# Reading a nanobody interface on a Bet V I allergen

The starting design is a nanobody that lies across helices and neighbouring loops of a Bet V I allergen from Sordariomycetes. Every structure here is a prediction, and every binding verdict is computed from those models rather than measured.

Target: MDKEKTHEVVRVIDAPVSEVWAIISAFGSERLWFPGVVKSSLDGFGIGAVRTLTFDNGTVVHERLEVADPQTHTIRYLILDGVPNTTNPRGTLRPNGIEGDKTEFSWSGASDWTDPSFKPVLAGILDEMFKGCMDAVAQKLK

Starting nanobody: QVQLVETGGGLVQPGGSLRLSCTASGFTDGFNFITWYRQAPGKQRELVAVILLNGDWTNYTDSVRGRFTISRDNTKNMVYLQMNSLKPEDTAVYYCNVLFSQSWGQGTQVTVSS

Structure prediction before any mutation:
Amino acid sequence: MDKEKTHEVVRVIDAPVSEVWAIISAFGSERLWFPGVVKSSLDGFGIGAVRTLTFDNGTVVHERLEVADPQTHTIRYLILDGVPNTTNPRGTLRPNGIEGDKTEFSWSGASDWTDPSFKPVLAGILDEMFKGCMDAVAQKLK
Amino acid sequence: QVQLVETGGGLVQPGGSLRLSCTASGFTDGFNFITWYRQAPGKQRELVAVILLNGDWTNYTDSVRGRFTISRDNTKNMVYLQMNSLKPEDTAVYYCNVLFSQSWGQGTQVTVSS
């Protein structure tokens, strides 16, 4: 259960939820939309599959898919490499269709903490990252 | 490939100042958070400061807030950590790294002693 939310961003995307879902659920193809990802792949299928994201700065991140539900438009992933001062860091994406062929897109991060003094810093980092990624999705759907 | 090299460490008296430098080349797209960490003998490496290279966002741990300032010069691919009002407990090896990277350089030693 995601009892220890670190941060959540909610934005409205001027596109139908089916289109937002199509982008974010294309596991292994994140290099096509995720800012800074230059290589991406998926090992496995369904729940338990691991995506690998290689960034232009040389960072490589491995994320295990825990939820990928097209009925609720929910994606949840565990960051296997970890996040400093946390245990079991997870992300959750939830686009929801709203009136006018628009999407209310929620992206949140949650973890347990080994040092909670880092939490405000991580929340600010997630705020910048999630907003930038949502802008990238919106730009893709113009 | 991103390359990060730390310089600027040294020996100072309490209350003194140092500026650490980090060459941070190879960044082009995406979110590039550059961090300063430090590690004192027998302790875990701890975050000190973070800067987003493509924005005006910075942040600090409470132990250094108000005393340390992280900044950048993107035209020279440099990130700086200005350390003022130094205390003996700031003594550590300081590292510059990309956030979440598991690859660490040699660091630069800062020693604050009377």
């Amino acid at each position: 259960m995601d009892k220890e939310k670190t941060h959540e961003v909610v934005r409205v995307i001027d596109a139908p939820v089916s289109e937002v879902w199509a982008i974010i659920s294309a596991f292994g193809s994140e290099r096509l939309w995720f800012p800074g990802v230059v290589k991406s792949s998926l090992d496995g299928f369904g729940i338990g599959a691991v995506r690998t994201l290689t960034f232009d700065n040389g960072t490589v991140v491995h994320e295990r898919l825990e939820v990928a539900d097209p009925q609720t438009h929910t994606i949840r992933y565990l960051i296997l490499d970890g996040v400093p001062n946390t245990t079991n860091p997870r992300g959750t994406l939830r686009p929801n269709g709203i009136e006018g062929d628009k999407t209310e897109f929620s992206w949140s991060g949650a973890s347990d903490w080994t040092d909670p003094s880092f939490k405000p810093v991580l929340a600010g980092i997630l705020d910048e990252m999630f907003k930038g990624c949502m802008d990238a999705v919106a730009q893709k759907l113009k | 490939q991103v390359q990060l090299v730390e310089t600027g460490g040294g020996l100072v008296q309490p209350g003194g100042s140092l500026r650490l430098s980090c060459t941070a080349s190879g960044f082009t797209d995406g979110f590039n958070f550059i961090t300063w960490y430090r590690q004192a003998p027998g302790k875990q490496r701890e975050l000190v400061a973070v800067i987003l290279l493509n924005g005006d966002w910075t942040n600090y741990t409470d132990s250094v807030r108000g005393r340390f300032t992280i900044s950048r010069d993107n035209t020279k691919n440099m990130v700086y950590l200005q350390m003022n009002s130094l205390k003996p407990e700031d003594t550590a090896v300081y590292y510059c790294n990309v956030l979440f990277s598991q690859s660490w350089g040699q660091g630069t030693q800062v020693t604050v002693s009377s």

Numbering runs sequentially along each chain, not by an antibody scheme. In CDR1, Thr28 and Asn32 hydrogen-bond to the target's Asp56–Asn57 loop. Phe31, Phe33 and CDR2 rest along the target helix spanning Val121 to Gly132, while CDR3's Phe100 covers target Val83 and Pro84. Each round mutates the incumbent, the best design so far.

## Round 1: G30L/F31L/F100E

Binder Gly30 grazes target Gly36 and Asp56, Phe31 contacts target Pro35, Met129 and Gly132, and Phe100 covers target Val83 and Pro84. What happens when all three change?

Prediction: Binding is far weaker, and no reliable pose emerges. Charged glutamate may suit a greasy patch poorly, but no mutation is isolated.

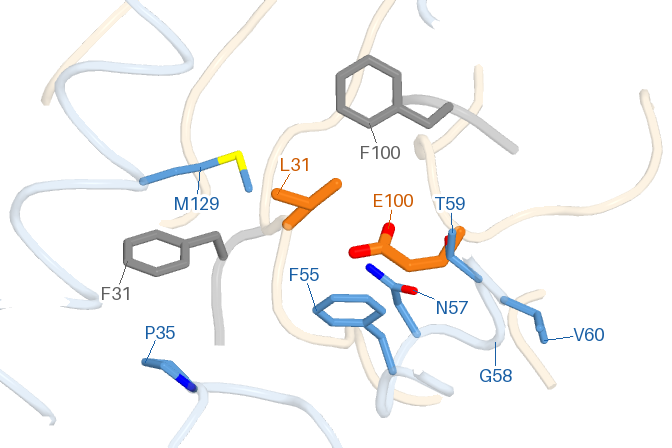
F31L/F100E laid onto the earlier pose near target Pro35, Thr59 and Met129, with old side chains gray, new ones orange and target residues blue. In every panel, a dashed line is a polar contact in that particular model; the description keeps to bonds found in a majority of the models.

## Round 2: F31W/L52R

Binder Phe31 sits against target Pro35 and Met129, and Leu52 against target Glu128. How do a larger ring and a positive charge fare?

Prediction: Binding is essentially unchanged. Trp31 and Arg52 both reach Glu128, the latter through a salt bridge, but Phe33 loses target Ile125, perhaps offsetting any gain.

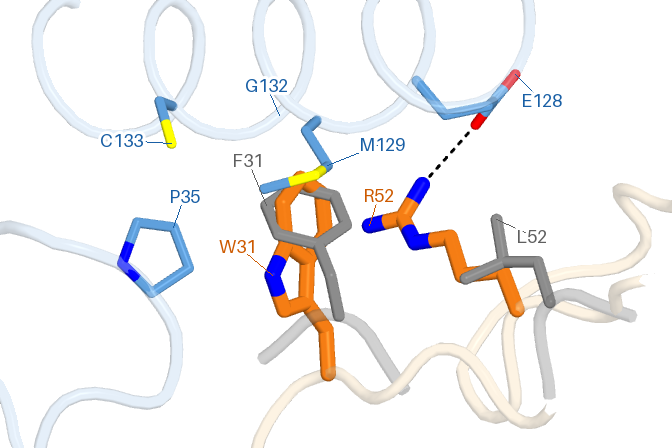
F31W/L52R with target Pro35, Glu128 and Met129.

## Round 3: T28F/F31L

Binder Thr28 hydrogen-bonds to target Asp56, and Phe31 lies on target Pro35, Met129 and Gly132. What does moving the ring do?

Prediction: Binding holds level. Phe28 finds no steady partner, while Leu31 keeps all three contacts. Neither the old hydrogen bond nor the old ring seems essential.

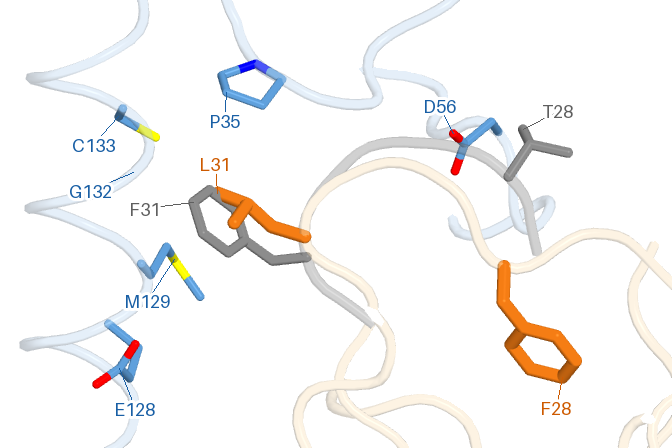
T28F/F31L with target Pro35, Asp56 and Met129.

## Round 4: L52V

Binder Leu52 leans on target Glu128. Does one carbon matter?

Prediction: This mutation diminishes binding. Val52 makes no lasting contact, probably because it is too short.

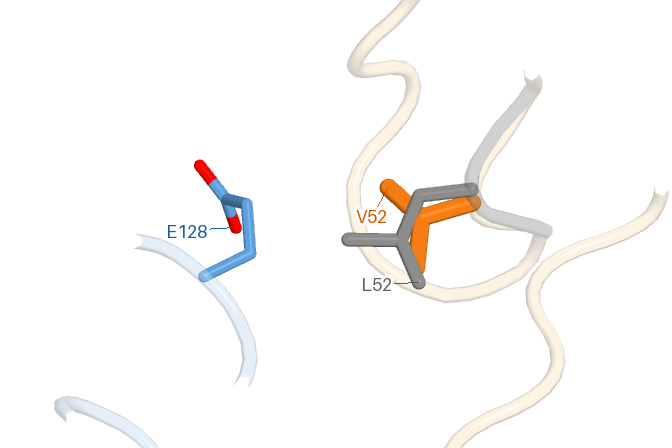
L52V with target Glu128.

## Round 5: D29Y

Binder Asp29 only brushes target Gly36 and Asp56. What does tyrosine make of that spot?

Prediction: Binding stays about the same. Tyr29 hydrogen-bonds to Asp56 through its backbone, so the ring apparently adds little.

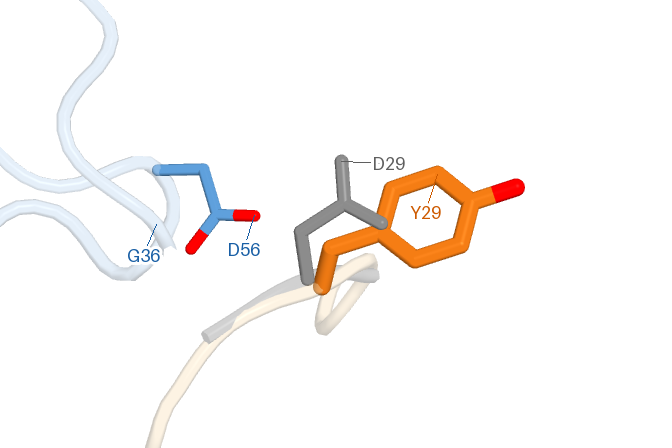
D29Y with target Gly36 and Asp56.

## Round 6: L52Y

Binder Leu52 still touches target Glu128. How does a ring compare?

Prediction: Binding is stronger, and this becomes the incumbent. Tyr52 also contacts Glu128, plausibly covering more of its side chain. Elsewhere, Phe31 gains target Cys133, though Asn32 loses its hydrogen bond.

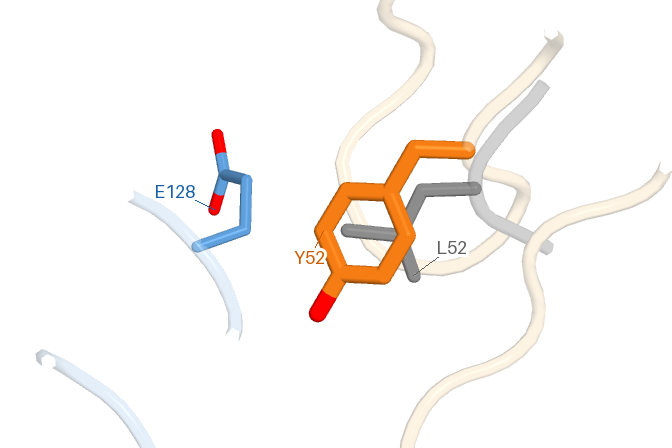
L52Y with target Glu128.

## Round 7: T28V/F33S

Binder Thr28 engages target Asp56 and Asn57, while Phe33 spans target Ile125, Glu128 and Met129. What follows from valine and serine?

Prediction: The pair sharply diminishes binding, leaving no dependable pose. Since position 28 changed harmlessly in round 3, suspicion falls on losing Phe33's hydrophobic cover.

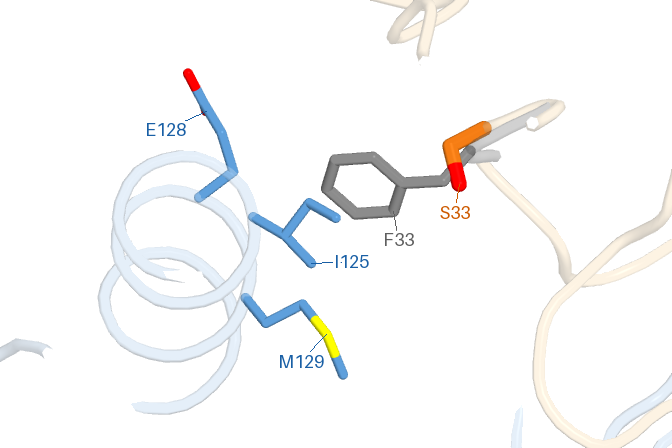
F33S laid onto the earlier pose, with target Ile125, Glu128 and Met129.

## Round 8: F31W/Y52D/W57T

Binder Phe31 nestles by target Pro35 and Met129, Tyr52 meets target Glu128, and Trp57 covers target Gly124 and Ile125. How does this reshuffle fare?

Prediction: Binding is much weaker. Trp31 adds hydrogen bonds, but Asp52 brings negative charge beside Glu128, and Thr57 hardly reaches the helix. Repulsion and lost packing may both contribute.

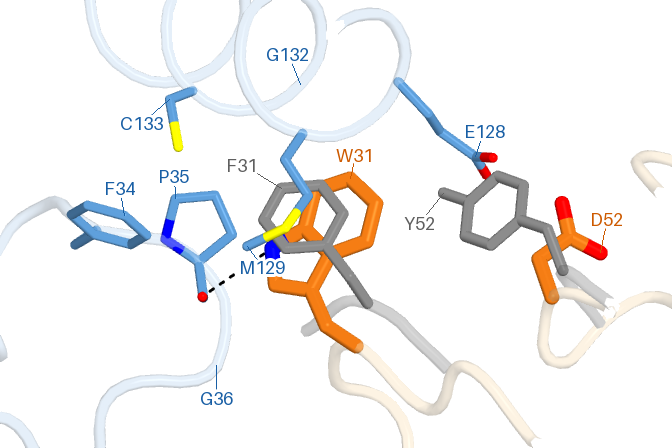
F31W/Y52D with target Pro35, Glu128 and Met129.

## Round 9: G26A/F31A/V98T

Binder Gly26 and Val98 skim target Asn57, while Phe31 contacts target Pro35, Met129, Gly132 and Cys133. What do two alanines and a threonine bring?

Prediction: Binding drops steeply, and the pose is uncertain. Alanine probably cannot fill Phe31's space, though the other mutations may share responsibility.

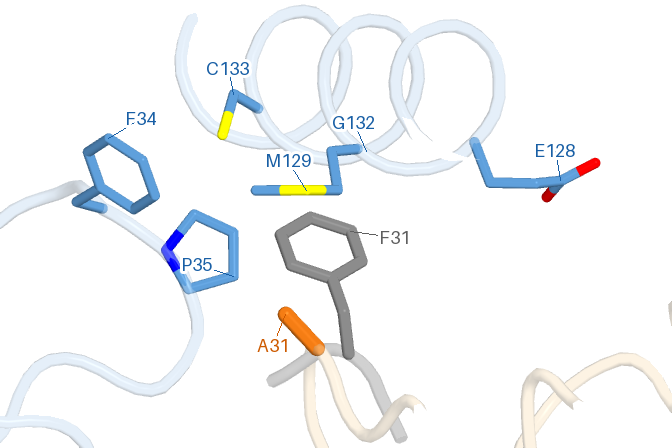
F31A with target Pro35, Met129 and Cys133.

## Round 10: F100L

In the incumbent, binder Phe100 touches target Val83 and Met129. Does aromaticity matter here?

Prediction: Binding barely moves. Leu100 loses Met129 but keeps Val83, suggesting that a smaller hydrophobic group suffices.

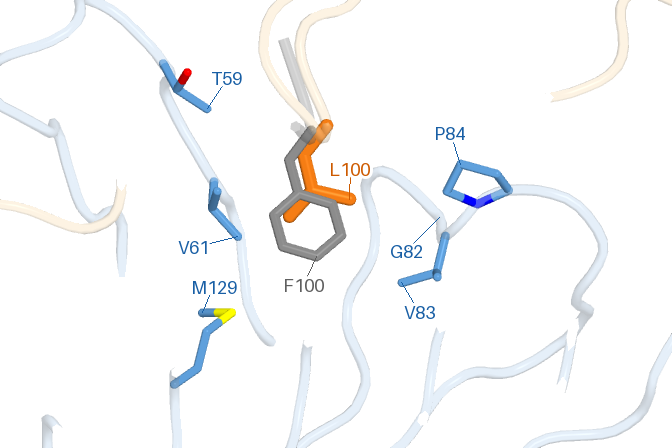
F100L with target Val83, Pro84 and Met129.

## Round 11: T28G/S101L/Q102S

Binder Thr28 engages target Asp56 and Asn57; Ser101 and Gln102 graze target Thr59 and Asp81, respectively. What is their combined effect once mutated?

Prediction: Binding is comparable. The new residues touch little, but Gly30's backbone and Asn32 gain hydrogen bonds to the target loop, possibly replacing Thr28's.

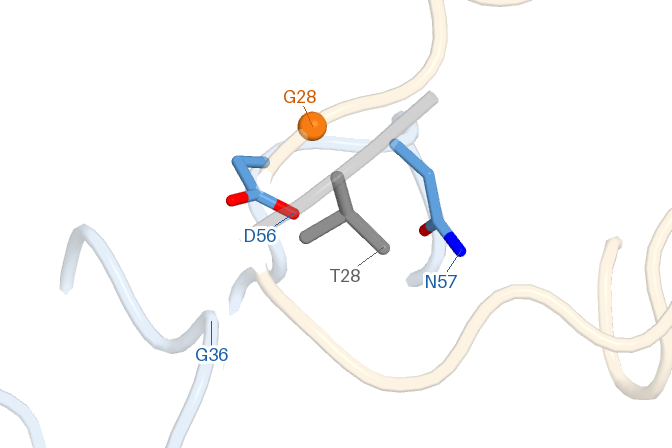
T28G with target Gly36, Asp56 and Asn57.

## Round 12: G26S/F33S/Y52V

Binder Gly26 brushes target Asn57, Phe33 spans target Ile125, Glu128 and Met129, and Tyr52 meets Glu128. How do two serines and a valine perform?

Prediction: Together they greatly diminish binding, and no trustworthy pose remains. Echoing rounds 4 and 7, lost helix packing is the likely cause.

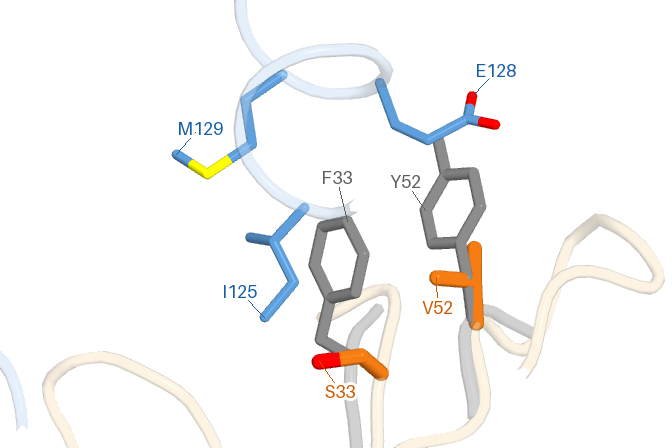
F33S/Y52V laid onto the earlier pose, with target Ile125, Glu128 and Met129.

## Round 13: T28G/W57Y

Binder Thr28 contacts target Asp56 and Asn57, and Trp57 lies over target Gly124 and Ile125. What do glycine and tyrosine offer?

Prediction: The pair boosts binding and becomes the incumbent. Tyr57 keeps that packing, adds target Glu128 and hydrogen-bonds to target Val121's backbone. Gly30 and Asn32 bond to the loop as in round 11. That round's level result points toward Tyr57, without isolating it.

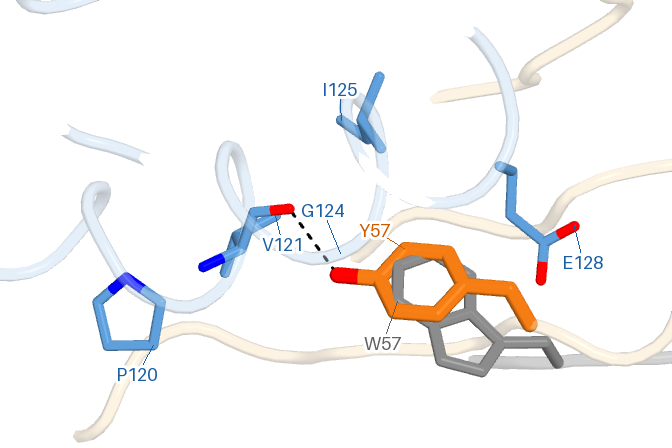
W57Y with target Val121, Gly124, Ile125 and Glu128.

## Round 14: D29K/F31I

Binder Asp29's backbone now bonds to target Asp56, and Phe31 contacts target Phe34, Pro35, Met129, Gly132 and Cys133. What about lysine and isoleucine?

Prediction: Binding is weaker. Lys29 keeps the backbone bond without forming a salt bridge, and Ile31 loses Phe34 and Cys133. Isoleucine's branching near the backbone may fit poorly, though lysine could also be responsible.

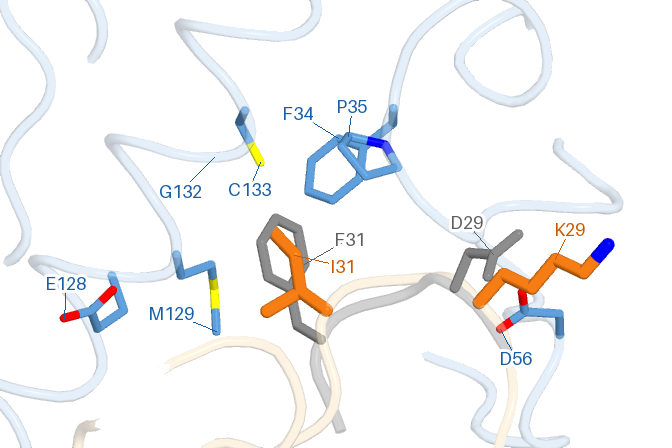
D29K/F31I with target Pro35, Asp56 and Met129.

## Round 15: G30S/F31L/S101R

Binder Gly30's backbone bonds to target Asp56, Phe31 fills the patch around target Pro35 and Met129, and Ser101 skims target Thr59. Where does this trio land?

Prediction: Binding is stronger, and all three mutations enter the incumbent. Ser30 adds a side-chain hydrogen bond to Asp56 and touches target Asn57, while Arg101 meets target Gly58. Leu31 keeps the same contacts as round 14's isoleucine, so the gain plausibly comes from its companions.

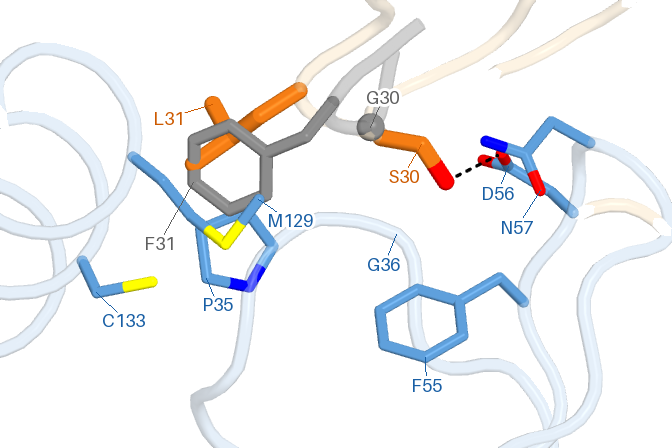
G30S/F31L with target Pro35, Asp56, Asn57 and Met129.

## Round 16: S30Q

Binder Ser30 bonds to target Asp56 through backbone and side chain. How does a longer polar residue behave?

Prediction: Binding is far weaker. Gln30 gives up Asp56 for target Pro35, and Asn32 loses its bond to target Asn57. The site probably needs something small.

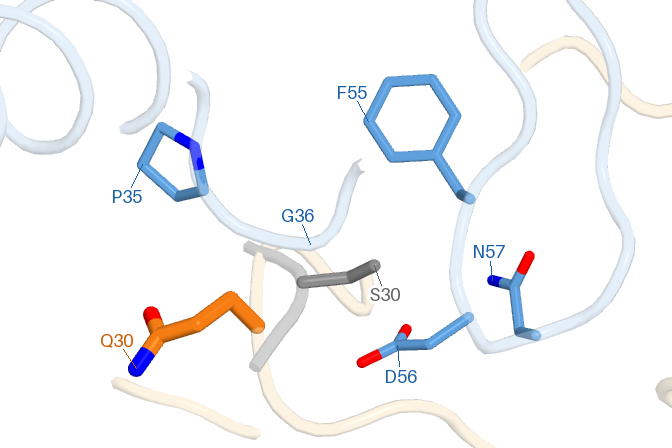
S30Q with target Pro35, Asp56 and Asn57.

## Round 17: Y57V

Binder Tyr57 bonds to target Val121's backbone and covers target Gly124, Ile125 and Glu128. What does valine do there?

Prediction: It diminishes binding severely. Val57 has no stable contact, apparently lacking the reach of either aromatic residue.

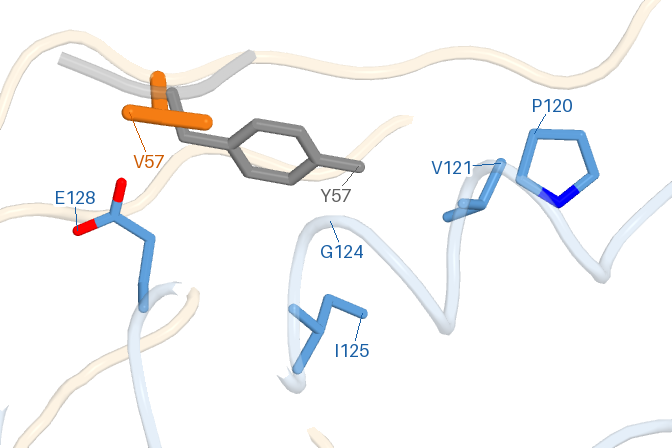
Y57V with target Val121, Gly124, Ile125 and Glu128.

## Round 18: L31G/Y57R

Binder Leu31 contacts target Pro35, Met129 and Gly132, while Tyr57 lies along the helix beside target Glu128. How do glycine and arginine compare?

Prediction: Binding is much weaker, and the pose shifts. Arg57 forms a salt bridge with Glu128 but leaves the rest of the helix, and Gly31 abandons its patch. One ion pair seems unable to replace so much packing.

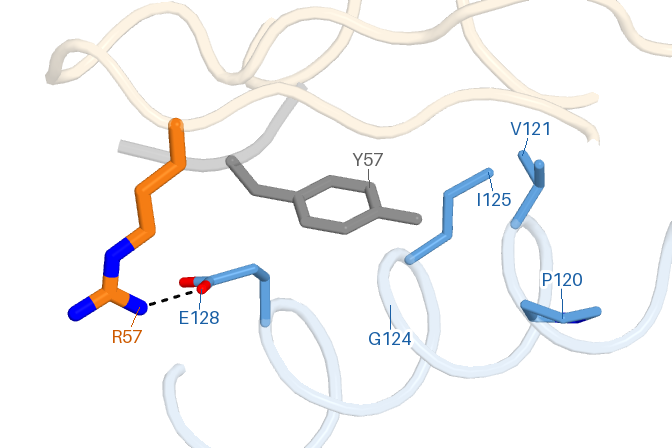
Y57R with target Val121, Ile125 and Glu128.

## What this target wants

The best design comes from round 15 and carries T28G/G30S/F31L/L52Y/W57Y/S101R. Its modelled interface is confident, and its predicted binding is far stronger than the starting design's.

Final nanobody: QVQLVETGGGLVQPGGSLRLSCTASGFGDSLNFITWYRQAPGKQRELVAVIYLNGDYTNYTDSVRGRFTISRDNTKNMVYLQMNSLKPEDTAVYYCNVLFRQSWGQGTQVTVSS

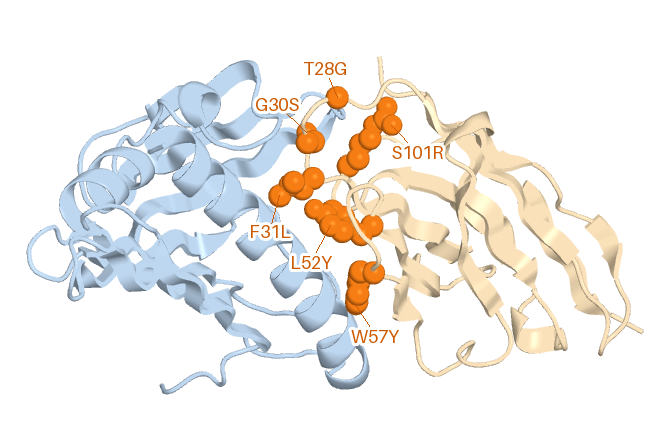
The final complex, with target pale blue, binder pale orange and side chains that differ from the start as orange spheres.

The predictions favor broad cover of the target helix. Keep binder Phe33 over target Ile125 and Met129, Tyr52 against target Glu128, and Tyr57 where it can both pack and bond to target Val121's backbone. Binder position 31 suits a sizeable hydrophobic residue, with leucine, phenylalanine and tryptophan all tolerated. Position 100 accepts phenylalanine or leucine against target Val83.

At the target's Asp56–Asn57 loop, the models prefer a small residue at binder position 30, with serine's hydroxyl bonding to Asp56 and Asn32 to Asn57. Binder position 28 looks permissive, and position 29 contributes mainly through its backbone.

The predictions argue against a long side chain at binder position 30 and short ones at 52 or 57. Shrinking 31 or 33 and placing acids at 52 or 100 also look unfavorable, though these were tried only alongside other mutations. Neither salt bridge to target Glu128 comes with a predicted gain, so put packing first.